# A nanobody against the repressor PuuR

The starting design is a 123-residue nanobody (VHH) that sits against its target, the DNA-binding transcriptional repressor PuuR from Eubacteriales, mainly through its CDR3 loop. Every structure and binding effect described here is computed, and none is measured.

Target sequence: MVTIDMEKTGKKIKEIRKRSGMTIRQVQEACGISAAAVCKWQNGQAMPTLDNLIILADLWDVKMDDLIVRQVS

Starting nanobody: QVQLQESGGGLVQAGDSLRLSCAASGRTSDIELMGWFRQAPGKEREFVAASGRRTMYADSVKGRFTISRNNAKNTVYLQMNSLKPEDTAVYYCVANTDDDDELGRREDDYLYWGQGTQVTVSS

Modelled complex:
Amino acid sequence: MVTIDMEKTGKKIKEIRKRSGMTIRQVQEACGISAAAVCKWQNGQAMPTLDNLIILADLWDVKMDDLIVRQVS
Amino acid sequence: QVQLQESGGGLVQAGDSLRLSCAASGRTSDIELMGWFRQAPGKEREFVAASGRRTMYADSVKGRFTISRNNAKNTVYLQMNSLKPEDTAVYYCVANTDDDDELGRREDDYLYWGQGTQVTVSS
């Protein structure tokens, strides 16, 4: 069974955000959410919606698949 | 996750000092920003102080309040000197897991919130 590794996905999102030079506030403004919500993604406490994944992939010039870490159980 | 527990609140006279403490438990190694908000009766919550990459204070408490941290104990403190009746409020400990220079003053910047501790300053 393949599922999302929430913790590693969150760490990947944070890694790519920092690599792009983008602040939490800038992501918040681009996605129309709170800074706390962005932090929930980065901590693996929530998954971005599909719409937000599209926005992030565009902002950071990556594929949506680059933002997600899978696990096989 | 992170749980926050405030202590040190109470009833004091105007001009007195009081020290609030907030102990963090859980995944505390992820904490990069800690601070304090307060809410007076009938008012909205307002920023008081934060400690992270920078130390920040609301103008109304600057020079009277000092925030400090003991990272070994995962604890943040708020030393409140020259207290005024206007400082009467429930004081909330807050925390976040990121180090962004633009974060800290807005309540929706914070992921974790304590239950609050009452501070009452009588004249």

Residues are numbered sequentially along each chain, without an antibody numbering scheme. The binder's acidic CDR3 faces a basic surface, with Asp98 forming salt bridges to target Lys14 and Arg17, and Asp109 to target Arg25. In CDR1, binder Arg27 pairs with target Glu7, and Glu32 with target Lys14.

All mutations are in the binder, and in CDR3 unless noted. Each variant is compared with the parent sequence, the best design up to that point.

## CDR3 and the target's charged face

What happens when Asn96 goes to Ser and Glu102 to Gly? Asn96 rests against target Cys39, while Glu102 lies along target Arg25 and hydrogen-bonds to it through its own backbone. The variant ranks about level with the parent sequence, which is kept. Ser96 only grazes Cys39, and Gly102 retains the backbone bond, suggesting that the glutamate side chain is dispensable. Binder Asp100 gains a salt bridge to target Arg17 as Glu32 loses its own.

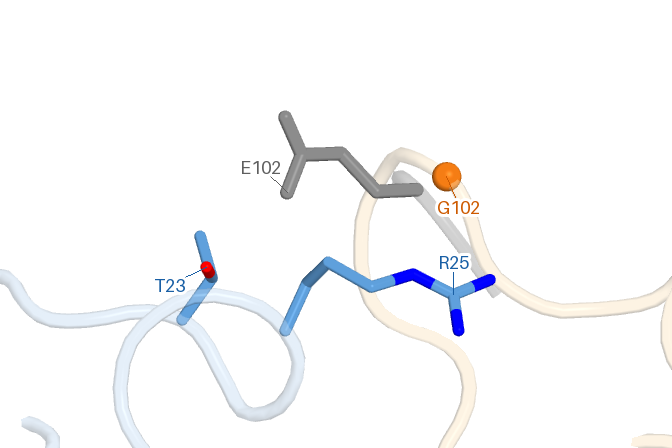
Glu102 to Gly near target Thr23 and Arg25, with the old side chain gray, the new residue orange and the target's residues blue. Only one of the repeated predictions is pictured each time, with dashes for its possible hydrogen bonds; the discussion ignores those that don't recur across predictions.

What about Arg106 to Lys with Tyr112 to Thr? Arg106 touches target Arg25 despite their like charges, and Tyr112 hydrogen-bonds to target Gln45. Predicted affinity decreases, and the variant has no reliable placement. Lysine keeps the unfavorable charge, and threonine may be too short to reach Gln45.

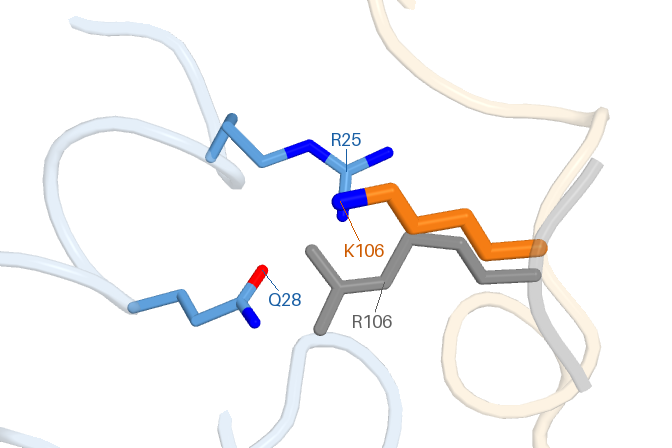
Arg106 to Lys, with target Arg25 and Gln28.

How do Asp98 to Glu and Asp108 to Glu fare? Besides its salt bridges, Asp98 touches target Ile24 and hydrogen-bonds to target Gln42. Asp108 meets target Ser34 and bonds backbone to backbone with target Ala36. The pair is expected to hurt, and the binding mode becomes uncertain. Since charge is conserved, the extra methylene probably spoils the fit at one or both sites.

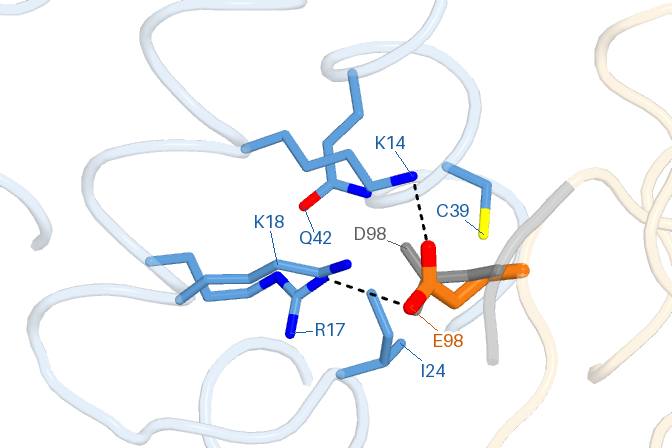
Asp98 to Glu among target Lys14, Arg17, Ile24 and Gln42.

What is the effect of Glu102 to Gln with Leu103 to Ile? Glu102 lies along target Arg25, and Leu103 leans on target Ile24. Predicted affinity is essentially unchanged, so the parent sequence stays. Gln102 keeps the backbone bond and adds a hydrogen bond to target Thr23, Ile103 shifts onto Arg25, and Asp109 meets target Ala35. The contacts seem to be rearranged without net benefit.

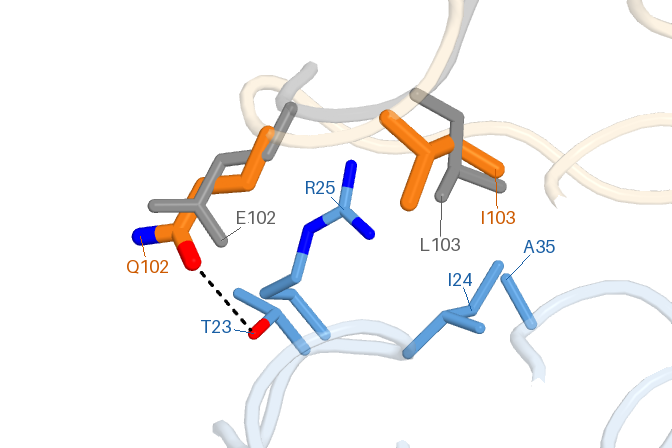
Glu102 to Gln and Leu103 to Ile, beside target Thr23, Ile24, Arg25 and Ala35.

## Around target Ile24 and Lys40

What follows from Leu103 to Phe and Leu111 to Phe? These leucines contact target Ile24 and Lys40, respectively. The variant ranks lower and cannot be placed with confidence. Phenylalanine is still hydrophobic, but its rigid ring may be too bulky for at least one site.

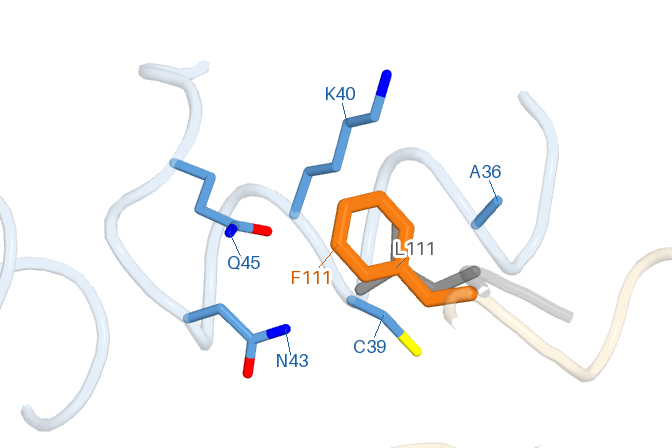
Leu111 to Phe near target Ala36, Cys39 and Lys40.

What does Asp100 to Ile do alone? Asp100 nestles against target Thr23 and Ile24 and hydrogen-bonds to the backbone of target Ile24 and Arg25. This variant is expected to be a weaker binder, with no dependable pose. Aspartate probably caps the exposed backbone NH groups where a target helix begins, which a hydrocarbon side chain cannot do.

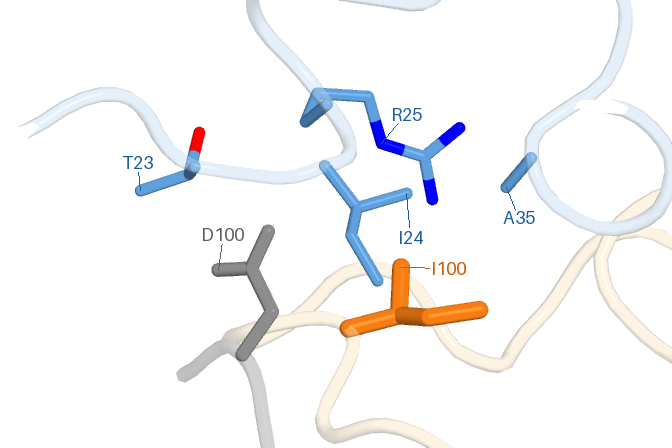
Asp100 to Ile, with target Thr23, Ile24 and Arg25.

How does the interface respond to Asn96 to Trp and Leu111 to Gln? The original residues touch neighbors on the target, Cys39 and Lys40. The mutations are expected to hurt, and the model settles on no clear arrangement. Tryptophan may crowd the helix, or glutamine may give up useful nonpolar contact.

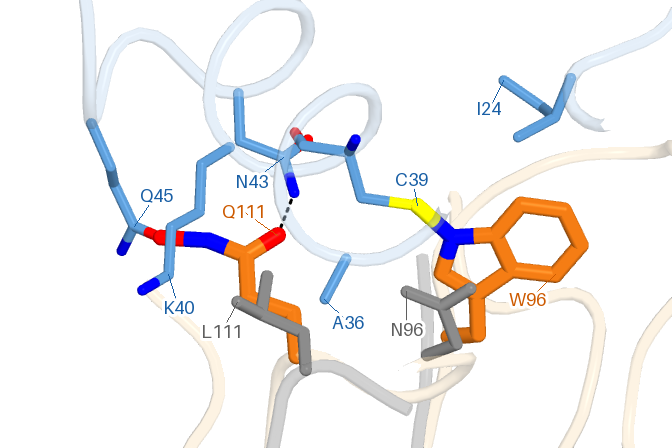
Asn96 to Trp and Leu111 to Gln, near target Ala36, Cys39, Lys40 and Asn43.

And Leu103 to Glu with Tyr110 to Arg? Leu103 meets target Ile24, while Tyr110 just brushes target Ala36. Predicted affinity decreases sharply, and the pose is unreliable. Placing a charge against Ile24 could be costly, as could bringing arginine to a basic surface, but no contacts are available to decide.

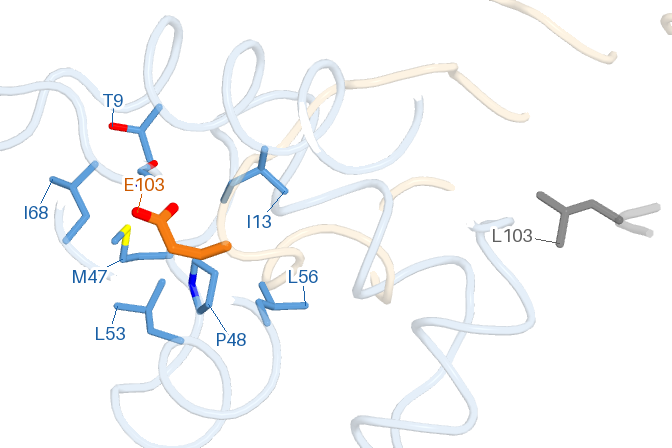
Leu103 to Glu, with the variant overlaid on the earlier design's pose and target residues including Ile13, Met47 and Leu53 drawn.

What comes of Leu111 to Val alone? Leu111 lies against target Lys40. The variant ranks higher and becomes the parent sequence. Val111 touches target Ala36 as well as Lys40, although framework Gln1 loses its hydrogen bond to target Gln45. The shorter, branched side chain probably fits the helix surface more snugly.

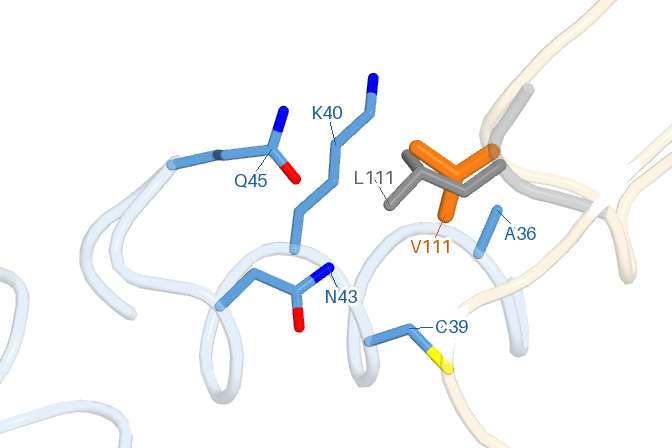
Leu111 to Val, facing target Ala36, Cys39 and Lys40.

## The middle of CDR3 and target Arg25

How do Asn96 to Thr and Glu102 to Asp compare? Asn96 contacts target Cys39, and the backbone of Glu102 bonds to target Arg25. Predicted affinity increases, and both mutations join Val111 in the parent sequence. Thr96 scarcely reaches Cys39, and Asp102 keeps the backbone bond. Leu103 gains contact with Arg25, while Asp100 loses its bond to that residue's backbone. These shifts do not clearly explain the gain, and neither mutation can be credited alone.

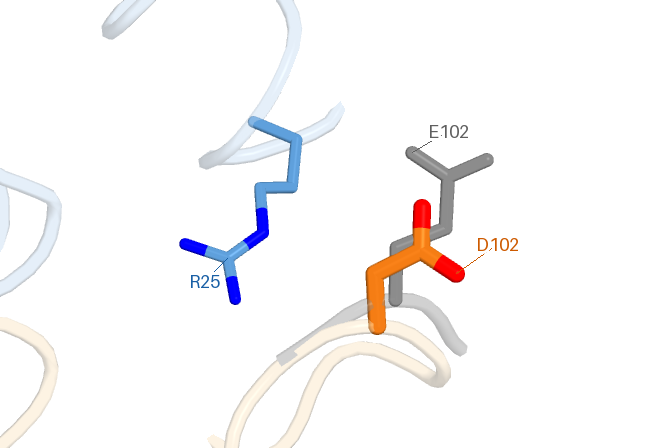
Glu102 to Asp beside target Arg25.

What does Leu103 to Gln do by itself? The leucine now touches both target Ile24 and Arg25. This variant is expected to be a much weaker binder. Gln103 lies against Ile24 and target Ala35 without forming a hydrogen bond. In this loop setting, its polar amide may be stranded among nonpolar groups.

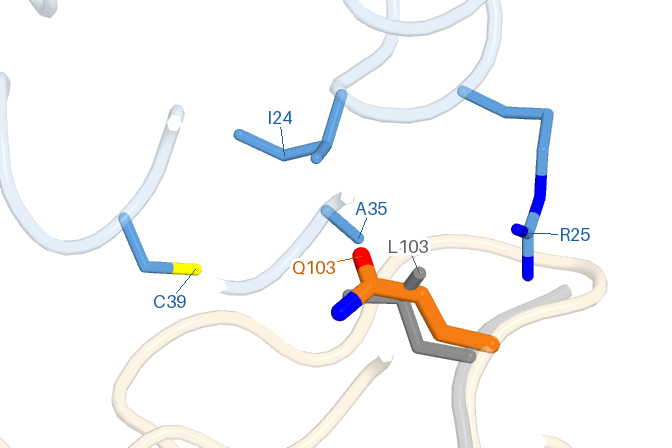
Leu103 to Gln, with target Ile24, Arg25, Ala35 and Cys39.

What about Asp99 to Tyr? Asp99 has no lasting contact with the target. The variant ranks lower. Tyr99 makes no stable contact either, and Leu103 loses touch with target Arg25. The effect is probably indirect, perhaps through loop shape.

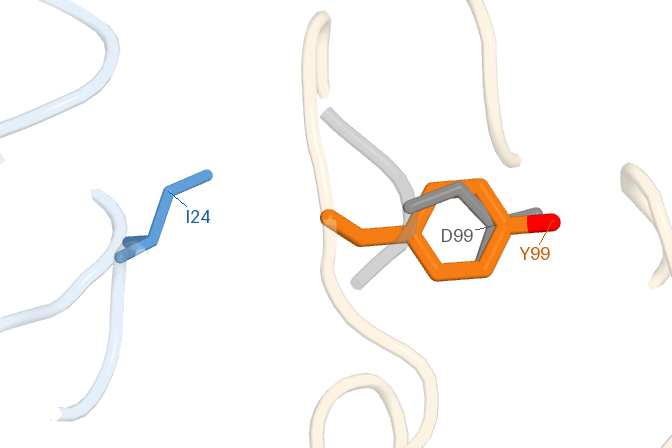
Asp99 to Tyr, with target Ile24.

## The end of CDR3 and the target's Ala36 helix

What results from Asp109 to Thr with Tyr112 to Arg? Asp109 forms a salt bridge with target Arg25, and Tyr112 rests on and hydrogen-bonds to target Gln45. The pair is expected to hurt badly, and no trustworthy pose emerges. Removing an acid and adding a base probably weakens the charge match with this surface.

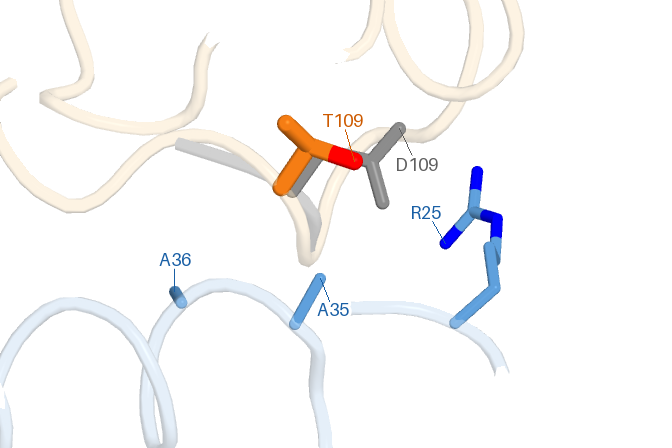
Asp109 to Thr near target Arg25, Ala35 and Ala36, with the variant overlaid on the earlier design's pose.

How do Arg106 to Ser and Val111 to Tyr turn out? Arg106 sits near the like charge of target Arg25, and Val111 lies on target Ala36 and Lys40. The variant ranks far lower, with its placement uncertain. Any relief of repulsion may be outweighed by tyrosine's bulk, though Arg106 could also be supporting the loop.

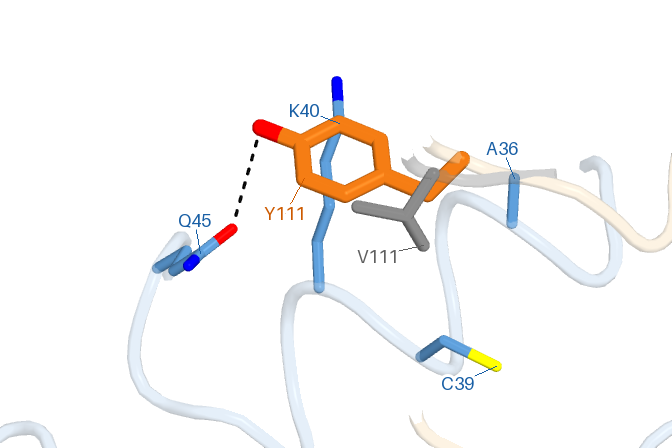
Val111 to Tyr, near target Ala36, Cys39, Lys40 and Gln45.

What happens with Asp109 to Ile alone? The aspartate pairs with target Arg25. Predicted affinity decreases steeply, and the model finds no convincing complex. Isoleucine cannot form the salt bridge, and its branched shape may also disturb the loop.

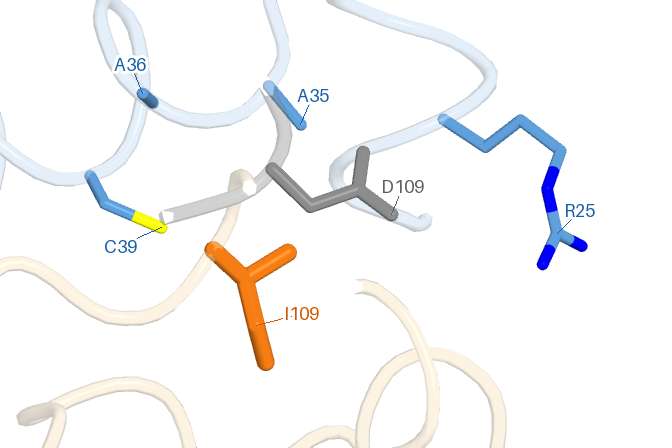
Asp109 to Ile, with target Arg25, Ala35, Ala36 and Cys39.

What of Leu103 to Ile with Val111 to Leu? Leu103 contacts target Ile24 and Arg25, and Val111 contacts target Ala36 and Lys40. The result is expected to be a far weaker binder. Ile103 keeps the same partners, but Leu111 trades Ala36 for target Cys39, and Glu32 pairs with target Lys14. Undoing the valine is a plausible cause, although isoleucine may contribute.

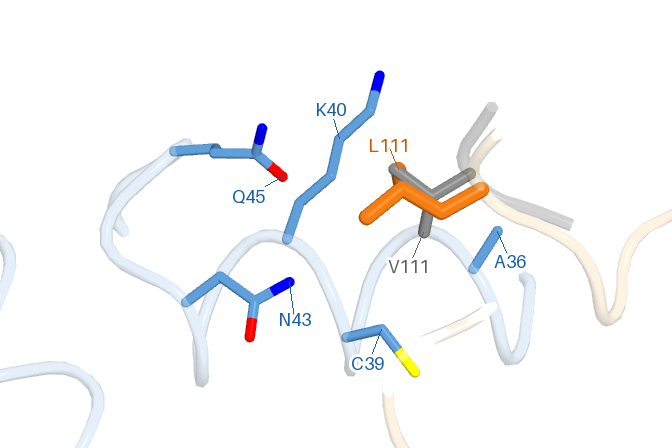
Val111 to Leu beside target Ala36, Cys39 and Lys40.

How does Arg27 to Gly, in CDR1, combine with Val111 to Phe? Arg27 forms a salt bridge with target Glu7, while Val111 sits on target Ala36 and Lys40. The variant ranks much lower. Gly27 loses contact with the target, and Phe111 spreads over Ala36, Lys40 and target Cys39. Thr97 loses its hydrogen bond to target Asn43, and Leu103 leaves target Arg25. Both the missing salt bridge and a ring that displaces the loop could be responsible.

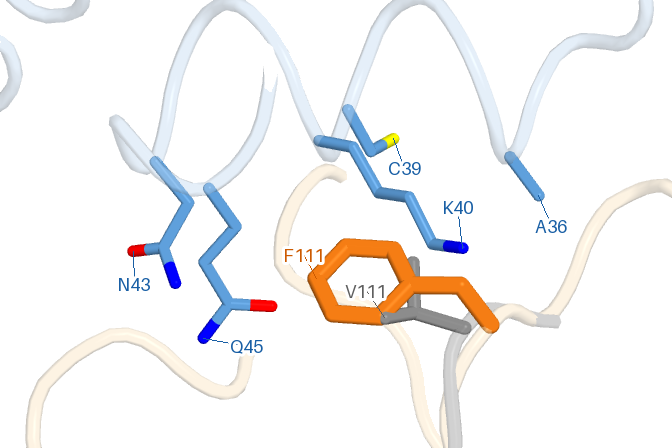
Val111 to Phe, with target Ala36, Cys39, Lys40 and Asn43.

## CDR3 beside the target's Ile24 helix

What do Asp99 to Tyr and Leu103 to Gln do together? Asp99 makes no steady contact, and Leu103 touches target Ile24 and Arg25. Although each ranks lower alone, the pair is expected to be a stronger binder, and both mutations are kept. Tyr99 grazes Ile24, and Gln103 now hydrogen-bonds to target Gln28. Asp102 exchanges its backbone bond for a salt bridge with Arg25, and Asp100 regains its bond to the Arg25 backbone. Asp109 loses its salt bridge, and Arg106 no longer sits by Arg25. Together, the mutations seem to rearrange the loop so that glutamine finds a polar partner.

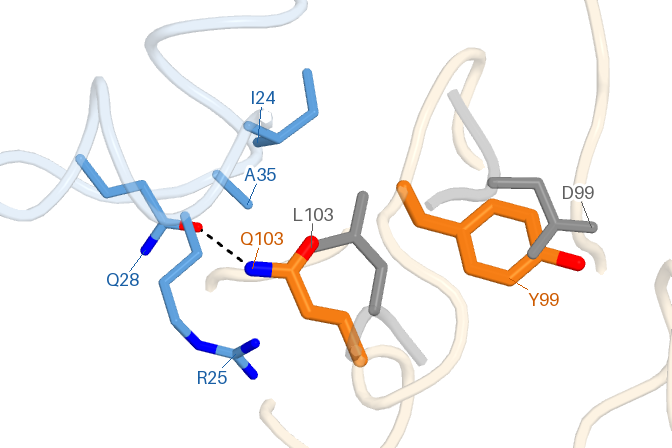
Asp99 to Tyr and Leu103 to Gln, with target Ile24, Arg25, Gln28 and Ala35.

## The interface as a whole

This last variant is the best overall, carrying Thr96, Tyr99, Asp102, Gln103 and Val111. It ranks far higher than the starting design, and its predicted interface is moderately confident.

Final nanobody: QVQLQESGGGLVQAGDSLRLSCAASGRTSDIELMGWFRQAPGKEREFVAASGRRTMYADSVKGRFTISRNNAKNTVYLQMNSLKPEDTAVYYCVATTDYDDDQGRREDDYVYWGQGTQVTVSS

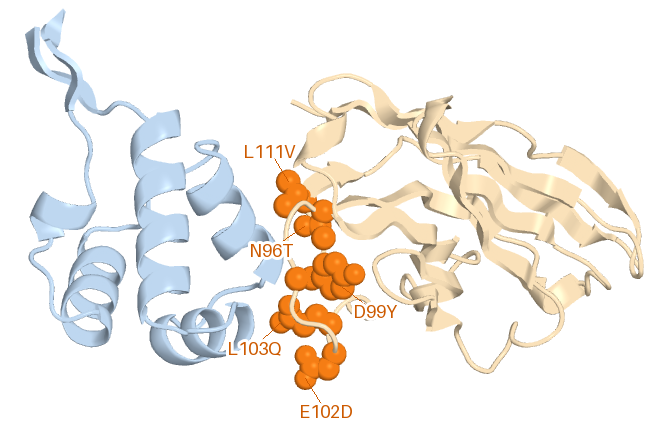
The final complex, with the target pale blue, the binder pale orange and side chains that differ from the start as orange spheres.

The predictions favor short acidic side chains facing this target's basic helices. Binder Asp98 serves target Lys14, Arg17 and Gln42, while Asp100 holds the backbone of target Ile24 and Arg25. Arg25 also appears to want an acidic partner, supplied first by Asp109 and finally by Asp102.

Against target Ala36 and Lys40, the predictions favor a small hydrophobic residue, valine, at binder position 111. Position 103 depends on context: leucine is preferred alongside Asp99, and glutamine is favored only with Tyr99. Other binder contacts that persist are Arg27 with target Glu7, Thr97 with target Asn43, Asp108 with target Ser34 and Ala36, and Tyr112 with target Gln45, though none is tested alone.

The clearest things to avoid are isoleucine in place of Asp100 or Asp109, and either Tyr99 or Gln103 without the other. On the weaker evidence of paired mutations, the predictions also disfavor larger residues at 111, tryptophan at 96, longer acids at 98 and 108, and added positive charge in CDR3.